# Fitting a nanobody to a strand edge and its charged surroundings

An exposed protein strand offers backbone hydrogen bonds, but a partner must also accommodate the greasy and charged side chains around it. This was the problem posed by a site on 1-(5-phosphoribosyl)-5-((5-phosphoribosylamino)methylideneamino)imidazole-4-carboxamide isomerase from Alphaproteobacteria. All structures and binding changes described here were computed rather than measured.

Target sequence: MILFPAIDLKGGNCVRLIKGDMNESTVFNTSPGGQAAIFQSAGCKWLHVVDLDGAFAGRSINNEAIGSIIDSVKCPIQLGGGIRDLKSVEHWINRGISRVILGTAAMKNPEFVKREL

Starting nanobody: DVQLVESGGGLVQPGGSLRLSCAASGRTISTDVVGWFRQAPGKAREFVVAIYRRGNTDDAVSLEGRFTISRDNAKNTVYLQINSLRPEDTAVYYCASDRLAVFPEEGGEDGFDYWGQGTLVTVSS

Co-folded model of the target and the binder:
Amino acid sequence: MILFPAIDLKGGNCVRLIKGDMNESTVFNTSPGGQAAIFQSAGCKWLHVVDLDGAFAGRSINNEAIGSIIDSVKCPIQLGGGIRDLKSVEHWINRGISRVILGTAAMKNPEFVKREL
Amino acid sequence: DVQLVESGGGLVQPGGSLRLSCAASGRTISTDVVGWFRQAPGKAREFVVAIYRRGNTDDAVSLEGRFTISRDNAKNTVYLQINSLRPEDTAVYYCASDRLAVFPEEGGEDGFDYWGQGTLVTVSS
């Protein structure tokens, strides 16, 4: 049983990078929603989704694939890759993502500084 | 101003149960991420459990499912149910909330803006 399985998205497909190289990947499932359902059936605690194209481009790329995952499962989903502003965060949260995961550099964006108004 | 006020702490016997409350004022927390943290004497504050906008929850695996979070939106209040209490559960318990649902890859308390003052739970030895 895998508690925190991951789906890495490239070109709309579930991929596995070879040594983290964007140019060296293996597609292991062409149905991201189907893959998510498999993980949910196996009893995952969280589903970790990464938009690899989005991380490289600095904006969300695999929107349809992410939507398919959201629509296919009820387990909580965390999403990373290409999310750089509050509007994008709100979009994905409202779409069905439970939390957005950012790396250290993206967390320094002033929009993500927590303060009262 | 925003306040989170924890209550329900006290002295309890090992094996017992306790329910803590976190009442919010100054903002509605019904769609916030709300978490419970605890700090034992001389130790770093640690994550216990959280509840997300969609109602899903996440708990620290090391706590073996003994800690359950729930939300009562009508009362703008979040609860922590603690079962099978052990002496090592002695700590100050803190409620925290966050509107953004944005977290660092490492996770932890860095994702929370508003914190309560804490409530002390003491489990007799």

Numbering runs sequentially along each chain, and residues belong to the nanobody unless marked as the target's. Initially, the CDR3 loop paired with the target strand at V100 and L102, while CDR2 lay against target K45, W46 and R99. Each mutant was built on the working design, the best sequence up to that point.

## The contact faces of CDR2 and CDR3

The first mutant combined R54T, L100Q and D113S. R54 had rested on target G96 and L100 on target L86, while D113 grazed target K114. Predicted affinity fell far below that of the starting design, and no reliable complex emerged. Polar glutamine may have suited the greasy contact poorly, but its effect was not isolated.

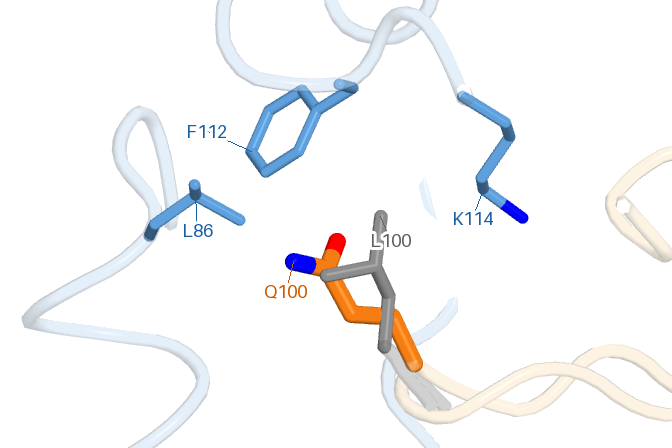
L100Q overlaid on the earlier pose near target L86, F112 and K114, with the old side chain gray, the new one orange and target residues blue. Only one of the repeated predictions is pictured each time, with dashes for its possible hydrogen bonds; the discussion ignores those that don't recur across predictions.

Y52F, R54G and N56S altered residues that touched target W46, G96 and P76, respectively. Y52 also hydrogen-bonded to target R99, and N56 to target S98. The combination seemed highly unfavorable to predicted binding. Its placement was uncertain, though losing the tyrosine hydroxyl and loosening the loop with glycine could both have contributed.

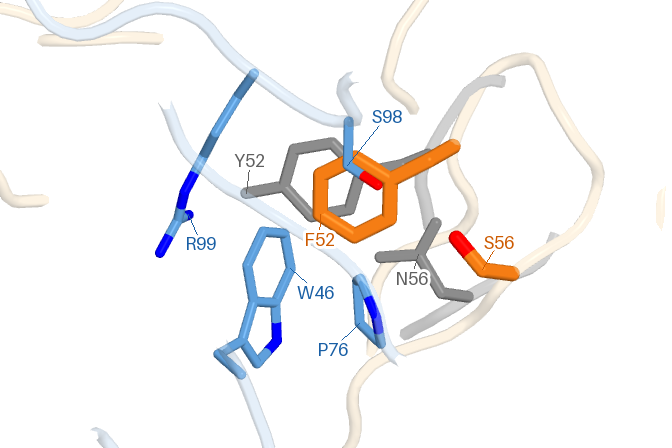
Y52F and N56S beside target W46, P76, S98 and R99.

R53V replaced an arginine that lay against target I93 and hydrogen-bonded to target N94. Under this mutation, modeled binding was worse. Valine made no lasting contact, probably because it was too short to reach that helix.

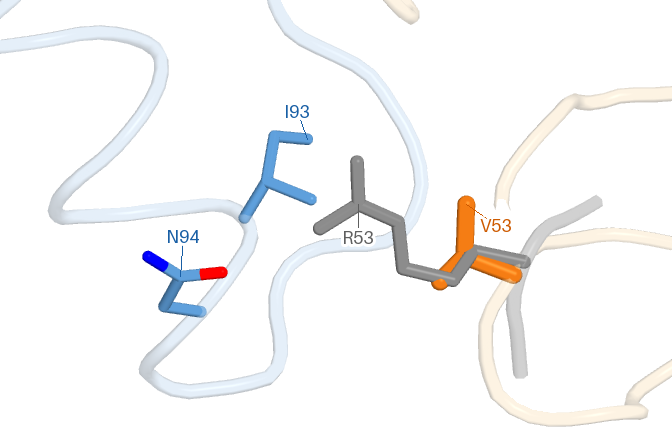
R53V with target I93 and N94.

R99I, L100P and F112Y came together in CDR3. R99 had no consistent partner, L100 touched target L86, and F112 brushed target K114. This sequence was predicted to bind far more loosely and had no dependable pose. Proline may have distorted the loop just before its paired segment, although the other mutations could share the blame.

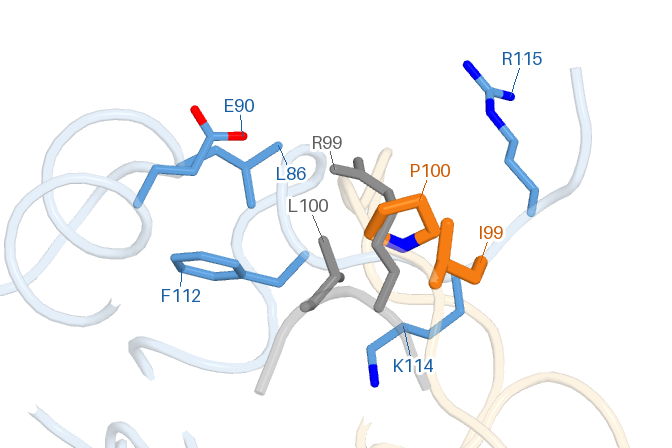
L100P and R99I on the earlier pose, near target L86, E90, F112 and K114.

E105F changed a glutamate that leaned on target I101 and shared a backbone hydrogen bond with target L102. Following it, the computed complex was much less stable, with no clear geometry. Backbone bonds still require the side chain to fit, and a rigid ring perhaps could not.

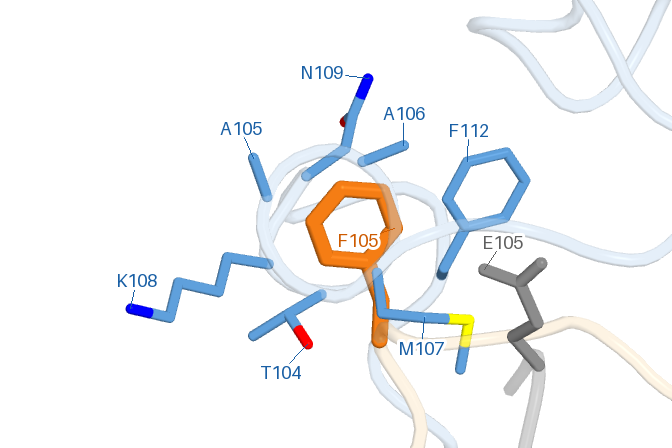
E105F on the earlier pose, near target T104, M107, K108 and F112.

## CDR2 at target K45, W46 and R99

D58V replaced an aspartate that formed salt bridges with target K45 and R99 while touching target W46. Modeling suggested that it greatly loosened binding. The mutant could not be placed reliably, plausibly because valine offered nothing to either positive charge.

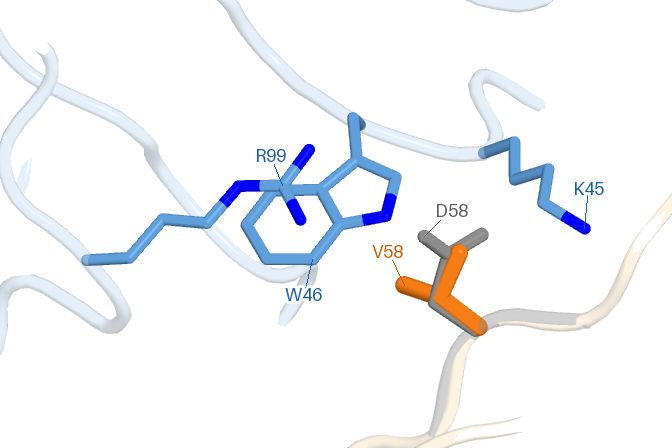
D58V on the earlier pose, among target K45, W46 and R99.

D59S altered the neighboring aspartate, which held target K45 through a salt bridge and a backbone hydrogen bond. Predicted affinity stood below that of the working design. Serine kept the backbone bond, so the missing charge was the likely cost, although N56 also slipped off target P76.

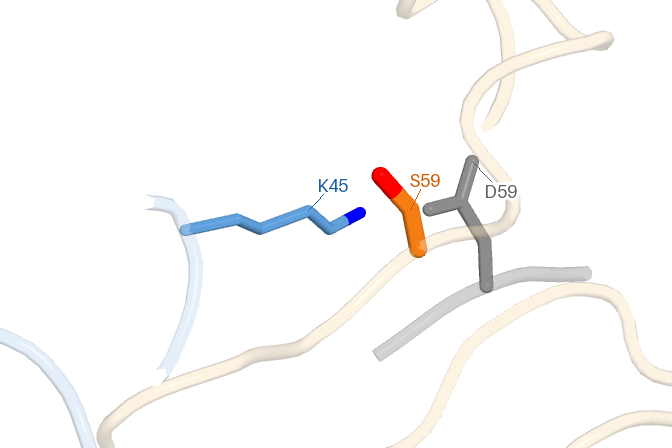
D59S beside target K45.

Y52V exchanged the tyrosine that lay against target W46 and R99 and hydrogen-bonded to the latter. It appeared strongly unfavorable to computed binding. No trustworthy pose remained, presumably because valine supplied neither the broad ring nor the hydroxyl.

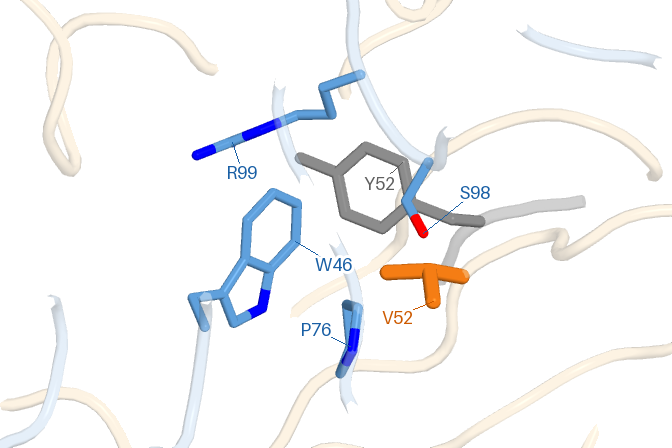
Y52V with target W46, P76, S98 and R99.

## CDR3 along the target strand and helix

A101N, V102F and E105F changed the paired segment. A101 and E105 bonded to the backbone of target V100 and L102, respectively, while V102 nestled among target V89, L102 and F112. Under these mutations, predicted binding was far worse and the arrangement unresolved. E105F alone had been similarly costly, so little could be inferred about the other two.

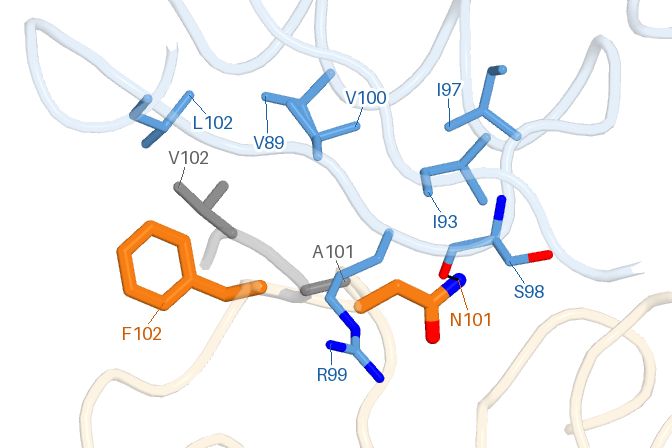
V102F and A101N near target V89, I93, V100 and L102.

The next mutant carried D98L, L100I and Y114R. D98 had formed a salt bridge with target K114, L100 touched target L86, and Y114 skimmed target E116. This sequence was predicted to bind more tightly and became the working design.

I100 now reached target V89 and E90 as well as L86, whereas L98 and R114 had no steady partners. V61 gained contact with target K45 and A101 shifted from target I93 to target R99, while N56 left target P76 and P104 left target M107. A better fit of isoleucine against the helix may have outweighed the lost salt bridge, but no single mutation could be credited.

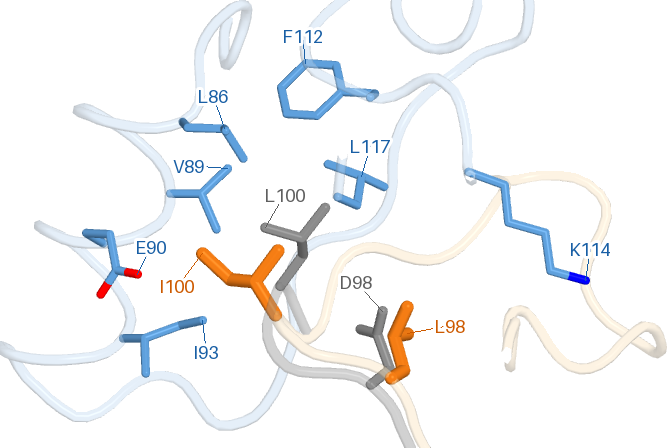
L100I and D98L with target L86, V89, E90 and K114.

R54K, F103D and E106F followed. R54 had touched target G96, and E106 grazed target T104. F103 rested on target R99 and paired with the backbone of target V100 and L102. Following these mutations, the modeled complex was far less stable, without a credible pose. Putting a charge in place of the ring on the paired segment was one possible cause.

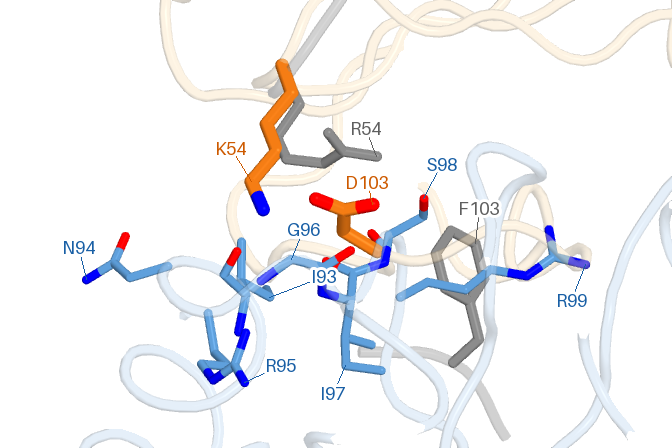
F103D and R54K on the earlier pose, near target I93, G96 and R99.

## CDR2 against the target's loops

D58Y, D59N and D113T replaced three aspartates. D58 and D59 had formed salt bridges with target K45, D58 also hydrogen-bonded to target W46, and D113 touched target K114. The modeled complex suggested looser binding than in the working design.

Y58 still lay against target W46, but N59 only brushed target I2, and V61 lost target K45. New hydrogen bonds joined T113 to target E116 and R54 to the backbone of target N94, and I100 reached target R115. These gains apparently did not repay the release of target K45.

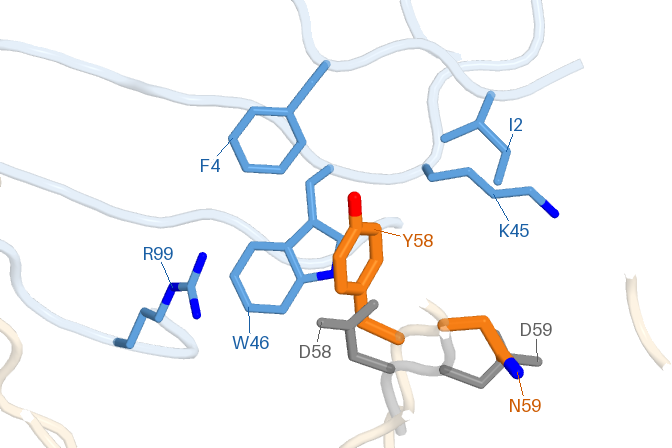
D58Y and D59N with target I2, K45, W46 and R99.

N56I replaced an asparagine that hydrogen-bonded to target S98. Predicted affinity rose above that of the working design, and the mutation was carried forward. I56 settled against target P76, and R114 gained contact with target E116. Covering the nonpolar proline ring was probably worth more than a hydrogen bond that water could also supply.

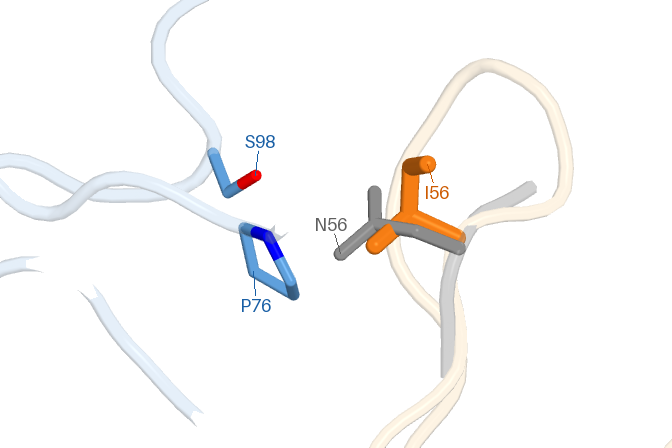
N56I beside target P76 and S98.

## The target strand and C-terminal stretch

F103V changed the residue that lay on target R99 and paired with target V100 and L102. It seemed unfavorable to predicted binding. Valine preserved those interactions and touched target I101, and I56 reached target W46. However, D58 lost its hydrogen bond to target W46, V102 left target F112, and R114 left target E116. The larger ring may therefore have helped seat both loops.

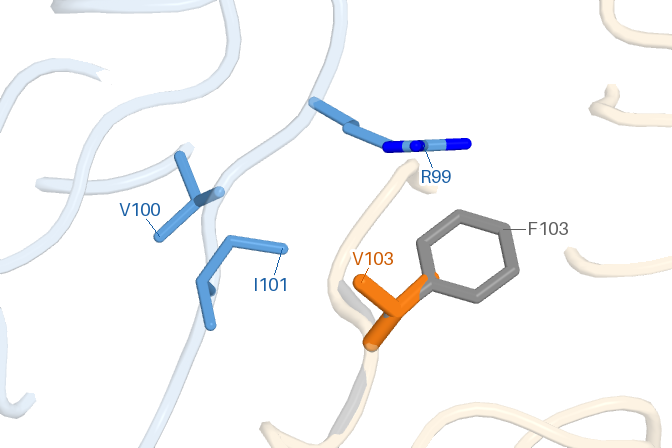
F103V with target R99, V100 and I101.

D113Y replaced an aspartate that touched target K114 and sat near the likewise negative target E116. Under this mutation, computed binding was better, and it joined the working design.

Y113 itself had no persistent contact. Instead, L98 and R99 closed onto target L117, with R99 adding a backbone hydrogen bond, while E105 left target G103 and R114 left target E116. Relief of charge repulsion may have let the loop resettle. Serine and threonine had also removed this charge, but their companion mutations could have masked any benefit.

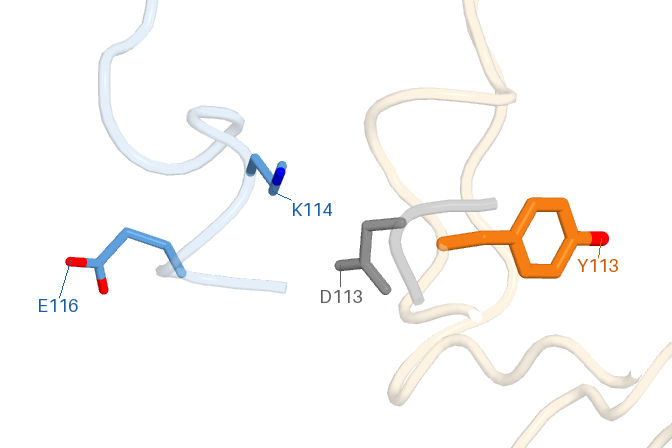
D113Y near target K114 and E116.

F112Y added a hydroxyl to a ring resting on target M107 and L117. The sequence was predicted to bind about as tightly as before, so the working design kept phenylalanine. Y112 hydrogen-bonded to the backbone of target F112 and touched target K114 and L117. Meanwhile, target L117 lost its contact with binder L98 and its backbone bond to binder R99, so gains and losses plausibly canceled.

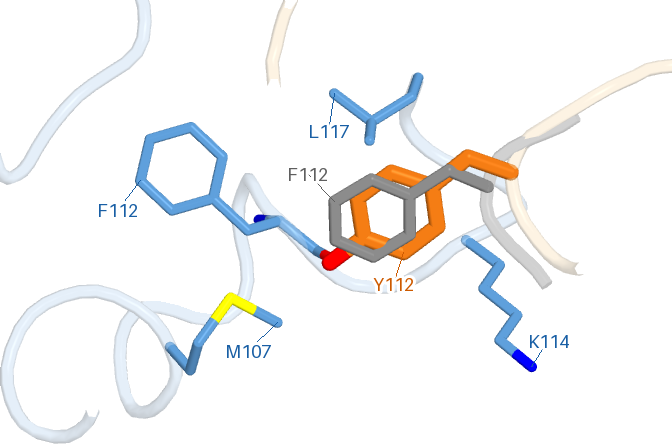
F112Y among target M107, F112, K114 and L117.

D58T, R99G and F103Y spanned both loops. D58 had engaged target K45, W46 and R99, binder R99 held target L117, and F103 paired with the target strand. Following these mutations, the predicted complex was much less stable and its geometry uncertain. Losing the D58 carboxylate might have sufficed, judging from D58V, but the effects were not separated.

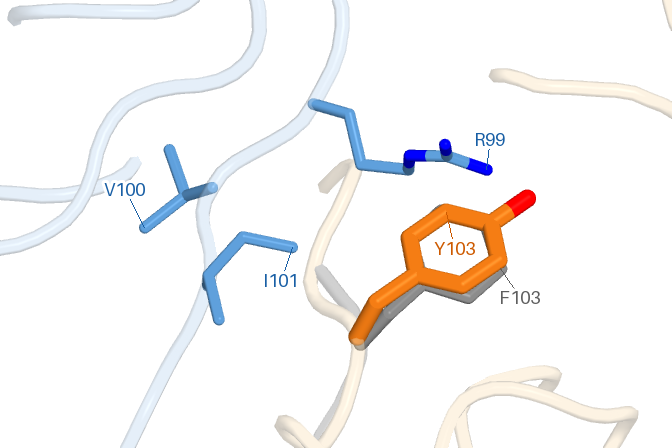
F103Y beside target R99, V100 and I101.

## The whole interface

The best design overall carried N56I, D98L, L100I, D113Y and Y114R. It was predicted to bind far better than the starting nanobody, with a confidently modeled interface.

Final nanobody: DVQLVESGGGLVQPGGSLRLSCAASGRTISTDVVGWFRQAPGKAREFVVAIYRRGITDDAVSLEGRFTISRDNAKNTVYLQINSLRPEDTAVYYCASLRIAVFPEEGGEDGFYRWGQGTLVTVSS

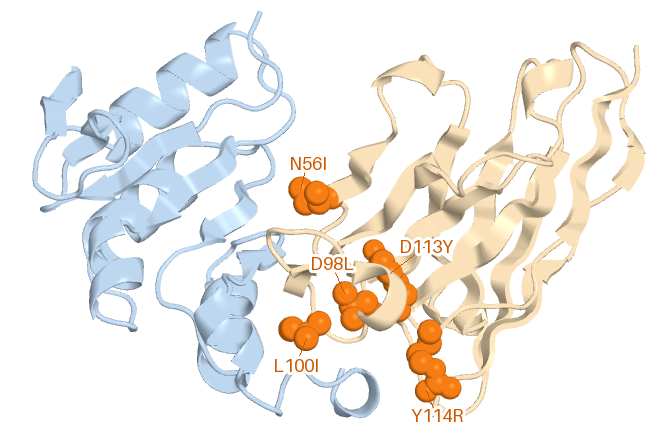
The final complex, with the target pale blue, the nanobody pale orange and side chains that differ from the start as orange spheres.

In CDR2, the predictions favored acidic side chains at 58 and 59 facing the target's K45 and R99 patch, tyrosine at 52 against target W46 and R99, a long arginine at 53 reaching target N94, and nonpolar isoleucine at 56 over target P76.

In CDR3, they favored preserving the backbone pairing of A101, F103 and E105 with target V100 and L102, with phenylalanine preferred to valine at 103. Branched nonpolar side chains at 100 and 102 covered target V89, though neither position was tested alone. Uncharged tyrosine was preferred to aspartate at 113, near target E116, and either phenylalanine or tyrosine served at 112.

The changes to avoid, by these predictions, were neutralizing the CDR2 aspartates, shrinking 52, 53 or 103 to valine, and placing a bulky phenylalanine at 105.